# Substitutions in a minibinder against a HigA antitoxin

The target is a HigA family addiction module antitoxin from Anaerovibrio slackiae.

Target sequence: MAAKRLGISRDLLIHPGETIADILDERGITQAELAARTGVTPAYISMVISGKKDISAKFAMSLEYALDIPKTFWINLQAHYDAELLEVNEIDTITESERNVYVELADKLMILCGQGKIPCNQGMEANILSLRRYFRISNLSNLNRISANVV

Starting binder: SFKREALELLRRYNDKDVREFAIEFFEYLGGESIKDFSKEEKKTLRLIAVMRGIKISELIEEYEEFFQ

All structures and binding effects here are computed rather than measured, so they may be mistaken.

## Lys42 to His, Lys43 to Arg, Gly53 to Leu

The binder's Lys42 rests on the target's Asp11 and Leu12. Its Lys43 lies against the target's Ile14 and forms salt bridges with Glu18 and Asp22, while its Gly53 makes no lasting contact. Keep these substitutions or toss them?

Toss; predicted binding worsens sharply. No reliable bound structure emerges, so we cannot say which change is responsible.

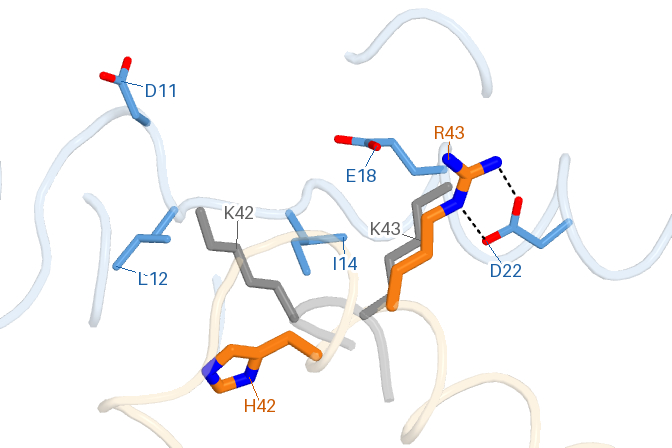
Lys43 to Arg and Lys42 to His near Asp11, Leu12, Ile14, Glu18 and Asp22, with old side chains gray, new ones orange and target residues blue. In every panel, a dashed line is a polar contact in that particular model; the text goes by what most predictions agree on, which may be fewer bonds.

## Leu45 to Tyr, Arg46 to Glu, Val50 to Tyr

The binder's Leu45 grazes the target's Leu12, and its Arg46 bonds to the backbone of Ile14 and pairs with Glu84. Its Val50 sits against the target's Phe73, Asn76, Leu77 and His80. Does this design sacrifice binding strength?

Yes, a great deal of predicted strength, so we drop it. Both tyrosines touch the target, but Glu46 loses the hydrogen bond and salt bridge, and the binder's Leu47 leaves Phe73. Reversed charge and crowding at position 50 may both contribute.

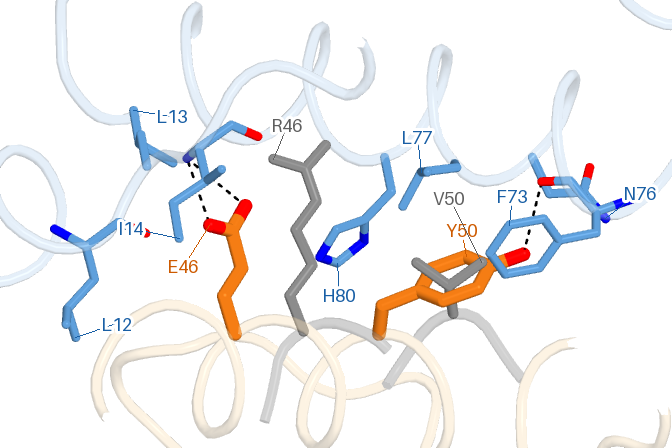
Val50 to Tyr and Arg46 to Glu near the target's Ile14, Phe73, Asn76, Leu77 and His80.

## Arg11 to Tyr

The binder's Arg11 pairs with the target's Asp68 but sits near the like charge of Arg27. Would I regret ordering a tyrosine here?

Probably; predicted binding gets worse, and arginine stays. Tyrosine touches both target residues, but the salt bridge is apparently worth more than relief from repulsion.

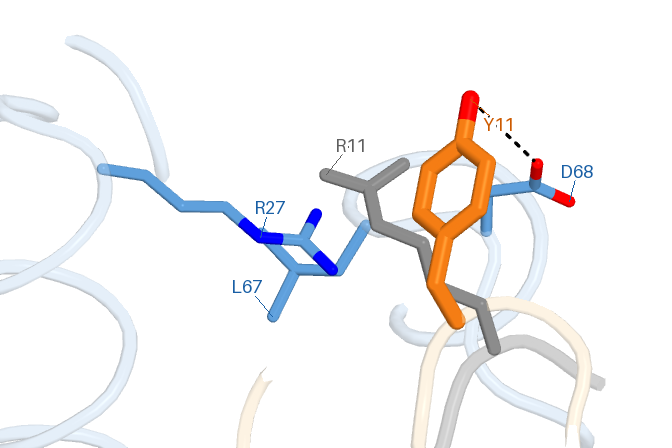
Arg11 to Tyr beside the target's Arg27 and Asp68.

## Val50 to Ile, Glu61 to Phe, Gln68 to Tyr

The binder's Val50 covers the target's patch around Leu77, its Glu61 has no regular partner, and its Gln68 brushes the target's Met1. Would you say the binder attaches better after these substitutions?

No, it is modelled to attach about as before, and we keep the starting design. Ile50 meets the same residues as valine, and neither new ring engages the target. The patch seems to tolerate a slightly larger aliphatic group.

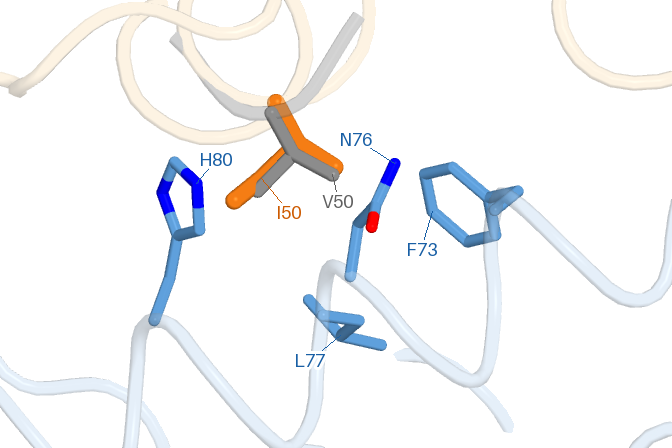
Val50 to Ile against the target's Phe73, Asn76, Leu77 and His80.

## Ser57 to Tyr

The binder's Ser57 only skims the target's Leu6 and Gly7. What does tyrosine do to binding?

It leaves predicted binding about unchanged and is not retained. Tyrosine reaches the target's Arg5, as does the binder's Glu61, but these added contacts bring no evident benefit.

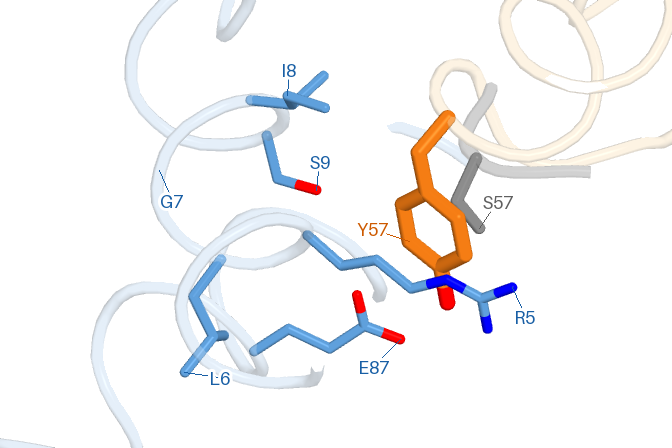
Ser57 to Tyr near the target's Arg5, Leu6 and Gly7.

## Lys3 to Asn

The binder's Lys3 forms a salt bridge with the target's Asp22. Asparagine: keep or toss?

Either; computed binding is essentially unaffected, so lysine stays. Asparagine hardly reaches Asp22, which suggests this salt bridge is dispensable.

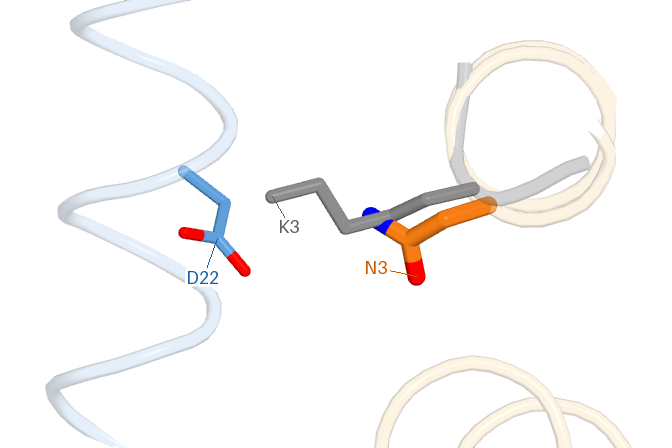
Lys3 to Asn beside the target's Asp22.

## Leu7 to Lys

The binder's Leu7 also lies against the target's Asp22. Does lysine here cost binding strength?

Yes, predicted strength falls, and we keep leucine. Lys7 touches the target's Asp22 and Ile23 without forming a salt bridge, and the binder's Lys3 loses its own. A charge may be poorly accommodated next to the greasy Ile23.

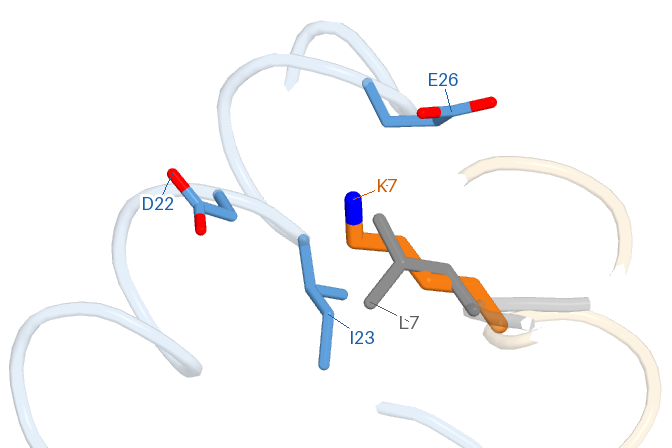
Leu7 to Lys near the target's Asp22, Ile23 and Glu26.

## Lys55 to Arg, Ile56 to Lys, Ser57 to Val

The binder's Lys55 pairs with the target's Glu87. Its Ile56 lightly touches Leu12 and Glu84, and its Ser57 skims Leu6 and Gly7. Is this an order I would regret?

Probably; predicted binding gets far worse, with no dependable pose, so we discard it. Putting a charge on hydrophobic position 56 is a plausible cause, though it is not tested alone.

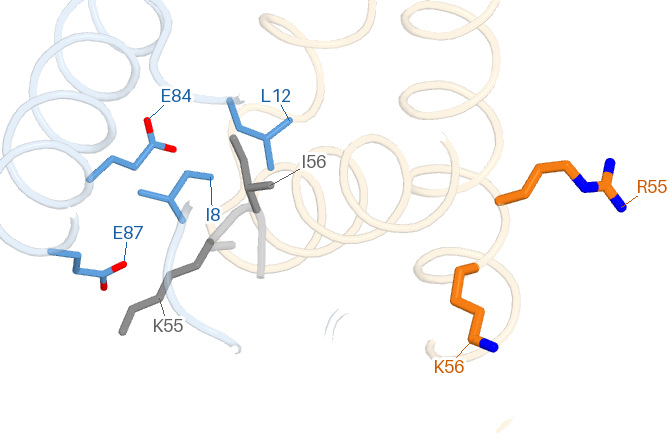
Ile56 to Lys and Lys55 to Arg, overlaid on the earlier pose, near the target's Ile8, Leu12, Glu84 and Glu87.

## Lys3 to Leu

We return to the binder's Lys3 and its salt bridge with the target's Asp22. Can you tell me whether leucine makes the binder attach better?

Yes, it is predicted to attach better, and this becomes the best design so far. Leucine, like asparagine, makes only glancing contact with Asp22, so the contacts do not explain the gain.

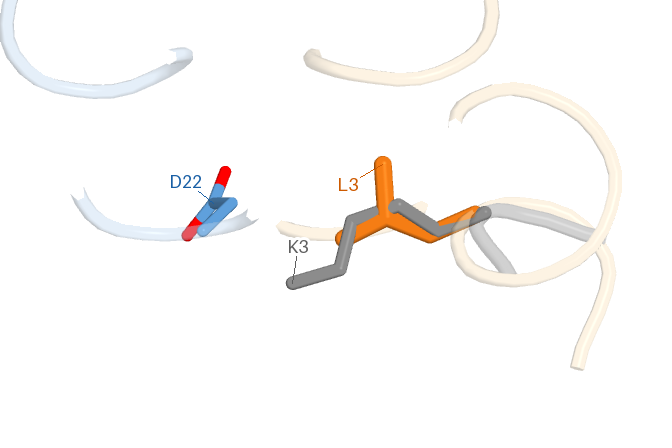
Lys3 to Leu beside the target's Asp22.

## Leu3 to Ile, Leu10 to Tyr, Lys42 to Glu

The binder's Leu3 grazes the target's Asp22, its Leu10 nestles against Ile69 and Phe73, and its Lys42 rests on Asp11 and Leu12. How do these substitutions affect binding?

They severely impair predicted binding, leaving no trustworthy pose, and are dropped. Tyr10 may be too bulky, or Glu42 may repel the target's Asp11; this design cannot separate the effects.

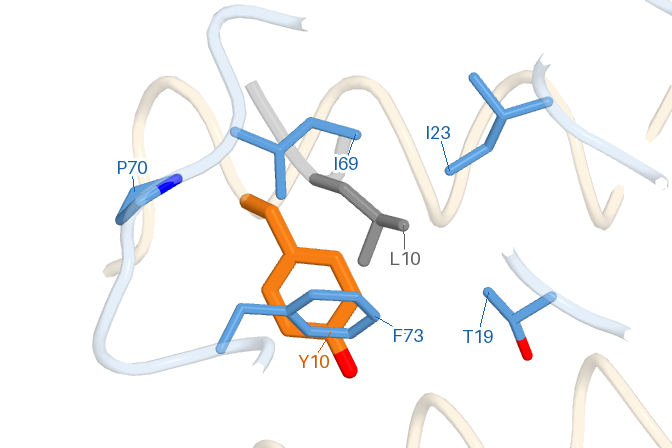
Leu10 to Tyr near the target's Ile23, Ile69 and Phe73.

## Leu10 to Ile

Now only the binder's Leu10 changes, against the target's Ile69 and Phe73. Keep isoleucine or toss it?

Either; predicted binding holds steady, and leucine remains. Isoleucine keeps both contacts, probably because it offers similar size and hydrophobicity.

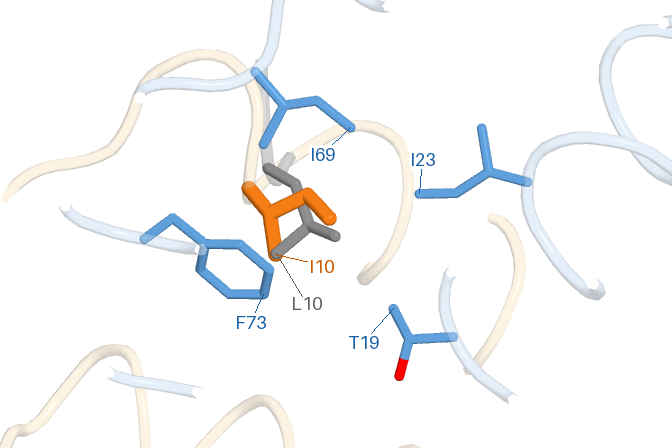
Leu10 to Ile against the target's Ile69 and Phe73.

## Lys39 to Arg, Arg46 to Lys, Ile56 to Leu

The binder's Lys39 pairs with the target's Glu18, and its Arg46 with Glu84 while bonding to the backbone of Ile14. Its Ile56 now lies against the target's Leu12 and Glu84. Do these substitutions sacrifice strength?

No, predicted strength improves, and all three enter the best design so far. Arg39 keeps its salt bridge and adds a hydrogen bond to the backbone of the target's Asp11. Lys46 gives up the backbone bond but holds Glu84, and Leu56 settles against the target's Ile8 and Leu12. Preserving charge while refining the fit may explain the gain, but no single substitution can take credit.

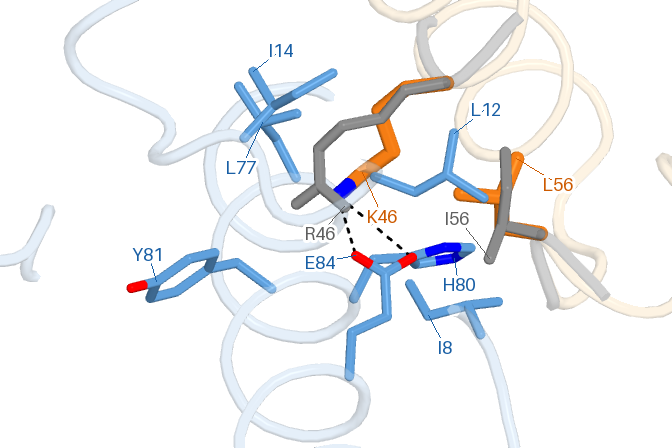
Arg46 to Lys and Ile56 to Leu near the target's Ile8, Leu12, Ile14 and Glu84.

## Ala49 to Glu

The binder's Ala49 just reaches the target's His80. Would I be sorry to order glutamate?

Probably; predicted binding weakens, so alanine stays. Glu49 lies against His80 but approaches the target's Glu84, and the like charges probably repel.

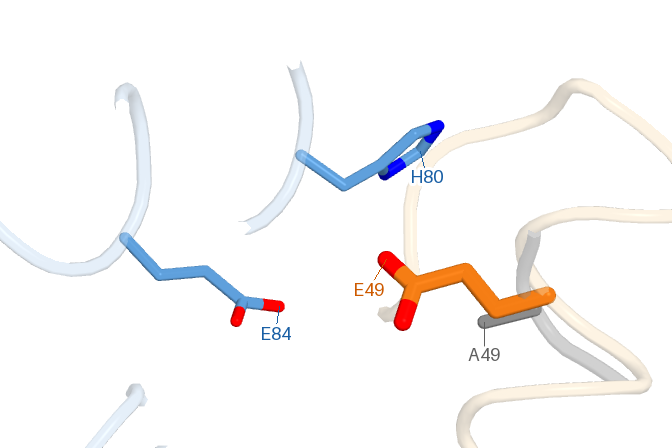
Ala49 to Glu near the target's His80 and Glu84.

## Arg12 to Tyr

In the best design so far, the binder's Arg12 pairs with the target's Asp68. Would you say tyrosine attaches better?

No, modelled attachment is about as before, and arginine stays. Tyrosine makes no lasting contact, but the binder's Arg11 still pairs with Asp68, perhaps making Arg12 redundant.

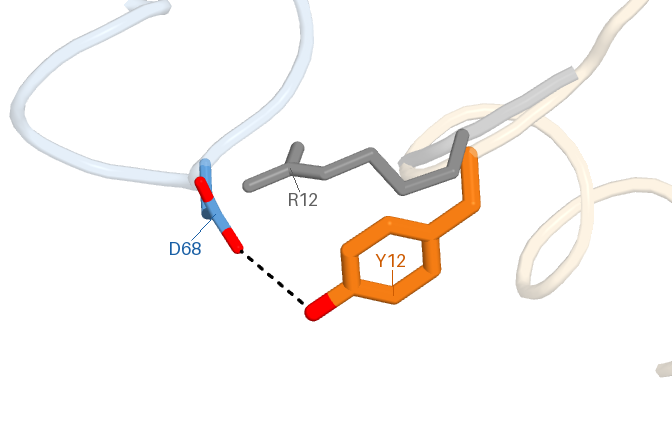
Arg12 to Tyr near the target's Asp68.

## Leu3 to His, Arg39 to Asn, Lys55 to His

The binder's Leu3 grazes the target's Asp22, its Arg39 holds Asp11 and Glu18, and its Lys55 now lacks a regular partner. What does this set do to binding?

It leaves predicted binding much the same and is not adopted. Asn39 loses contact, while His3 meets the target's Asp22 and His55 hydrogen bonds to Glu87. Gains may offset losses, or Arg39 may matter little.

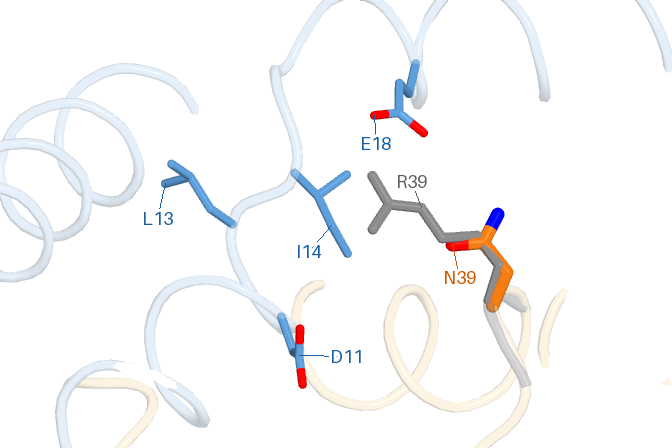
Arg39 to Asn near the target's Asp11 and Glu18.

## Ile34 to Leu, Arg39 to Tyr, Leu47 to Gln

The binder's Ile34 touches the target's Leu12, its Arg39 holds Asp11 and Glu18, and its Leu47 leans on Phe73. Keep these substitutions or toss them?

Toss; predicted binding worsens greatly. Tyr39 and Gln47 hydrogen bond to the target's Glu18 and Thr19, respectively, but positions 34, 47 and 56 lose their contacts with Leu12, Phe73 and Ile8. The new polar bonds seem a poor trade for hydrophobic packing.

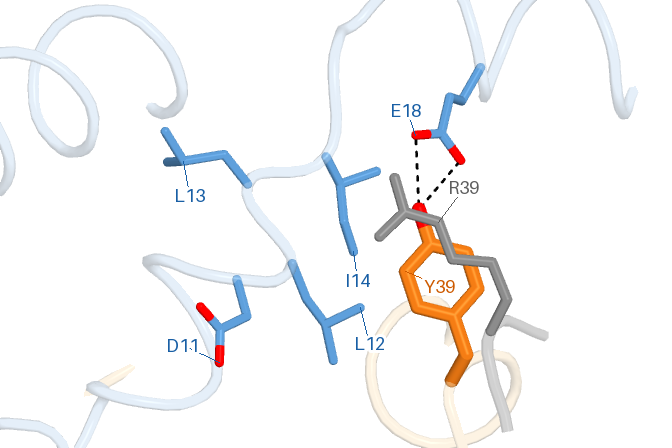
Arg39 to Tyr near the target's Asp11, Ile14 and Glu18.

## Tyr13 to Phe

The binder's Tyr13 now only brushes the target's Phe73. Does removing its hydroxyl sacrifice strength?

No, predicted strength is preserved, though we retain tyrosine. Phenylalanine makes no persistent contact, so this position appears peripheral.

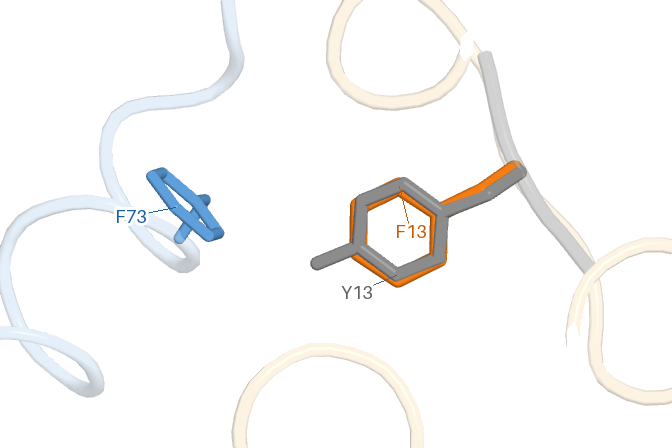
Tyr13 to Phe near the target's Phe73.

## Lys55 to Ala

The binder's Lys55 has no consistent partner on the target. Would I regret ordering alanine?

Not really; predicted binding is about unchanged, and lysine stays. Alanine merely grazes the target's His80, so the long charged side chain seems to contribute little.

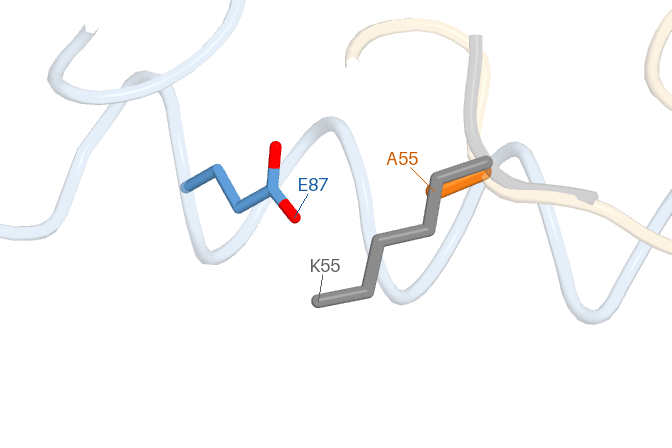
Lys55 to Ala near the target's Glu87.

## Leu7 to Met, Arg39 to Leu, Leu47 to Ser

The binder's Leu7 lies on the target's Asp22 and Ile23, its Arg39 holds Asp11 and Glu18, and its Leu47 leans on Phe73. Can you say whether this design attaches better?

No, it is predicted to attach far less well, with no convincing pose, and we set it aside. Again a polar residue at position 47 accompanies a large loss, although the other substitutions may share the blame.

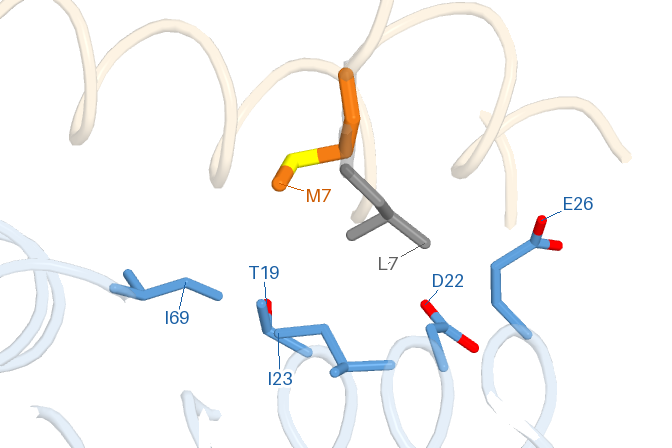
Leu7 to Met, overlaid on the earlier pose, near the target's Asp22, Ile23 and Glu26.

## What the target wants

The best design overall carries Lys3 to Leu, Lys39 to Arg, Arg46 to Lys and Ile56 to Leu. It is predicted to bind far better than the start, with a confidently modelled interface.

Final binder: SFLREALELLRRYNDKDVREFAIEFFEYLGGESIKDFSREEKKTLKLIAVMRGIKLSELIEEYEEFFQ

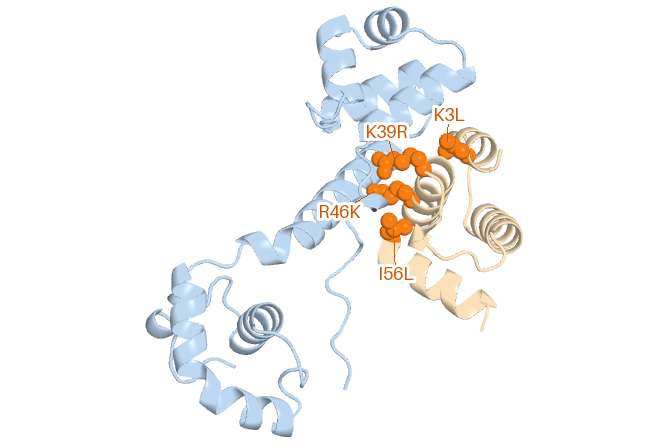
The final complex, with the target pale blue, the binder pale orange and the substituted side chains as orange spheres.

The predictions favor aliphatic side chains on the target's hydrophobic patches. Binder positions 10, 47 and 50 gather around the target's Phe73, position 7 meets Ile23, and positions 34 and 56 cover Leu12. Isoleucine is tolerated at 10 and 50. Leucine is favored at 3, for reasons the contacts do not reveal.

Around these patches, the predictions favor positive charges facing the target's acids: binder position 11 toward Asp68, 42 toward Asp11, 43 toward Glu18 and Asp22, and 46 toward Glu84. Of these, only position 11 is tested alone. The binder's Arg4 and Arg39 add salt bridges, though Arg39 appears replaceable, and positions 12, 13, 55 and 57 seem forgiving.

The predictions argue against lysine at binder position 7, tyrosine at 11 and glutamate at 49. With less certainty, because the substitutions come in groups, they also disfavor acids at 42 or 46, tyrosine at 10 or 50, and polar or charged side chains at 47 or 56.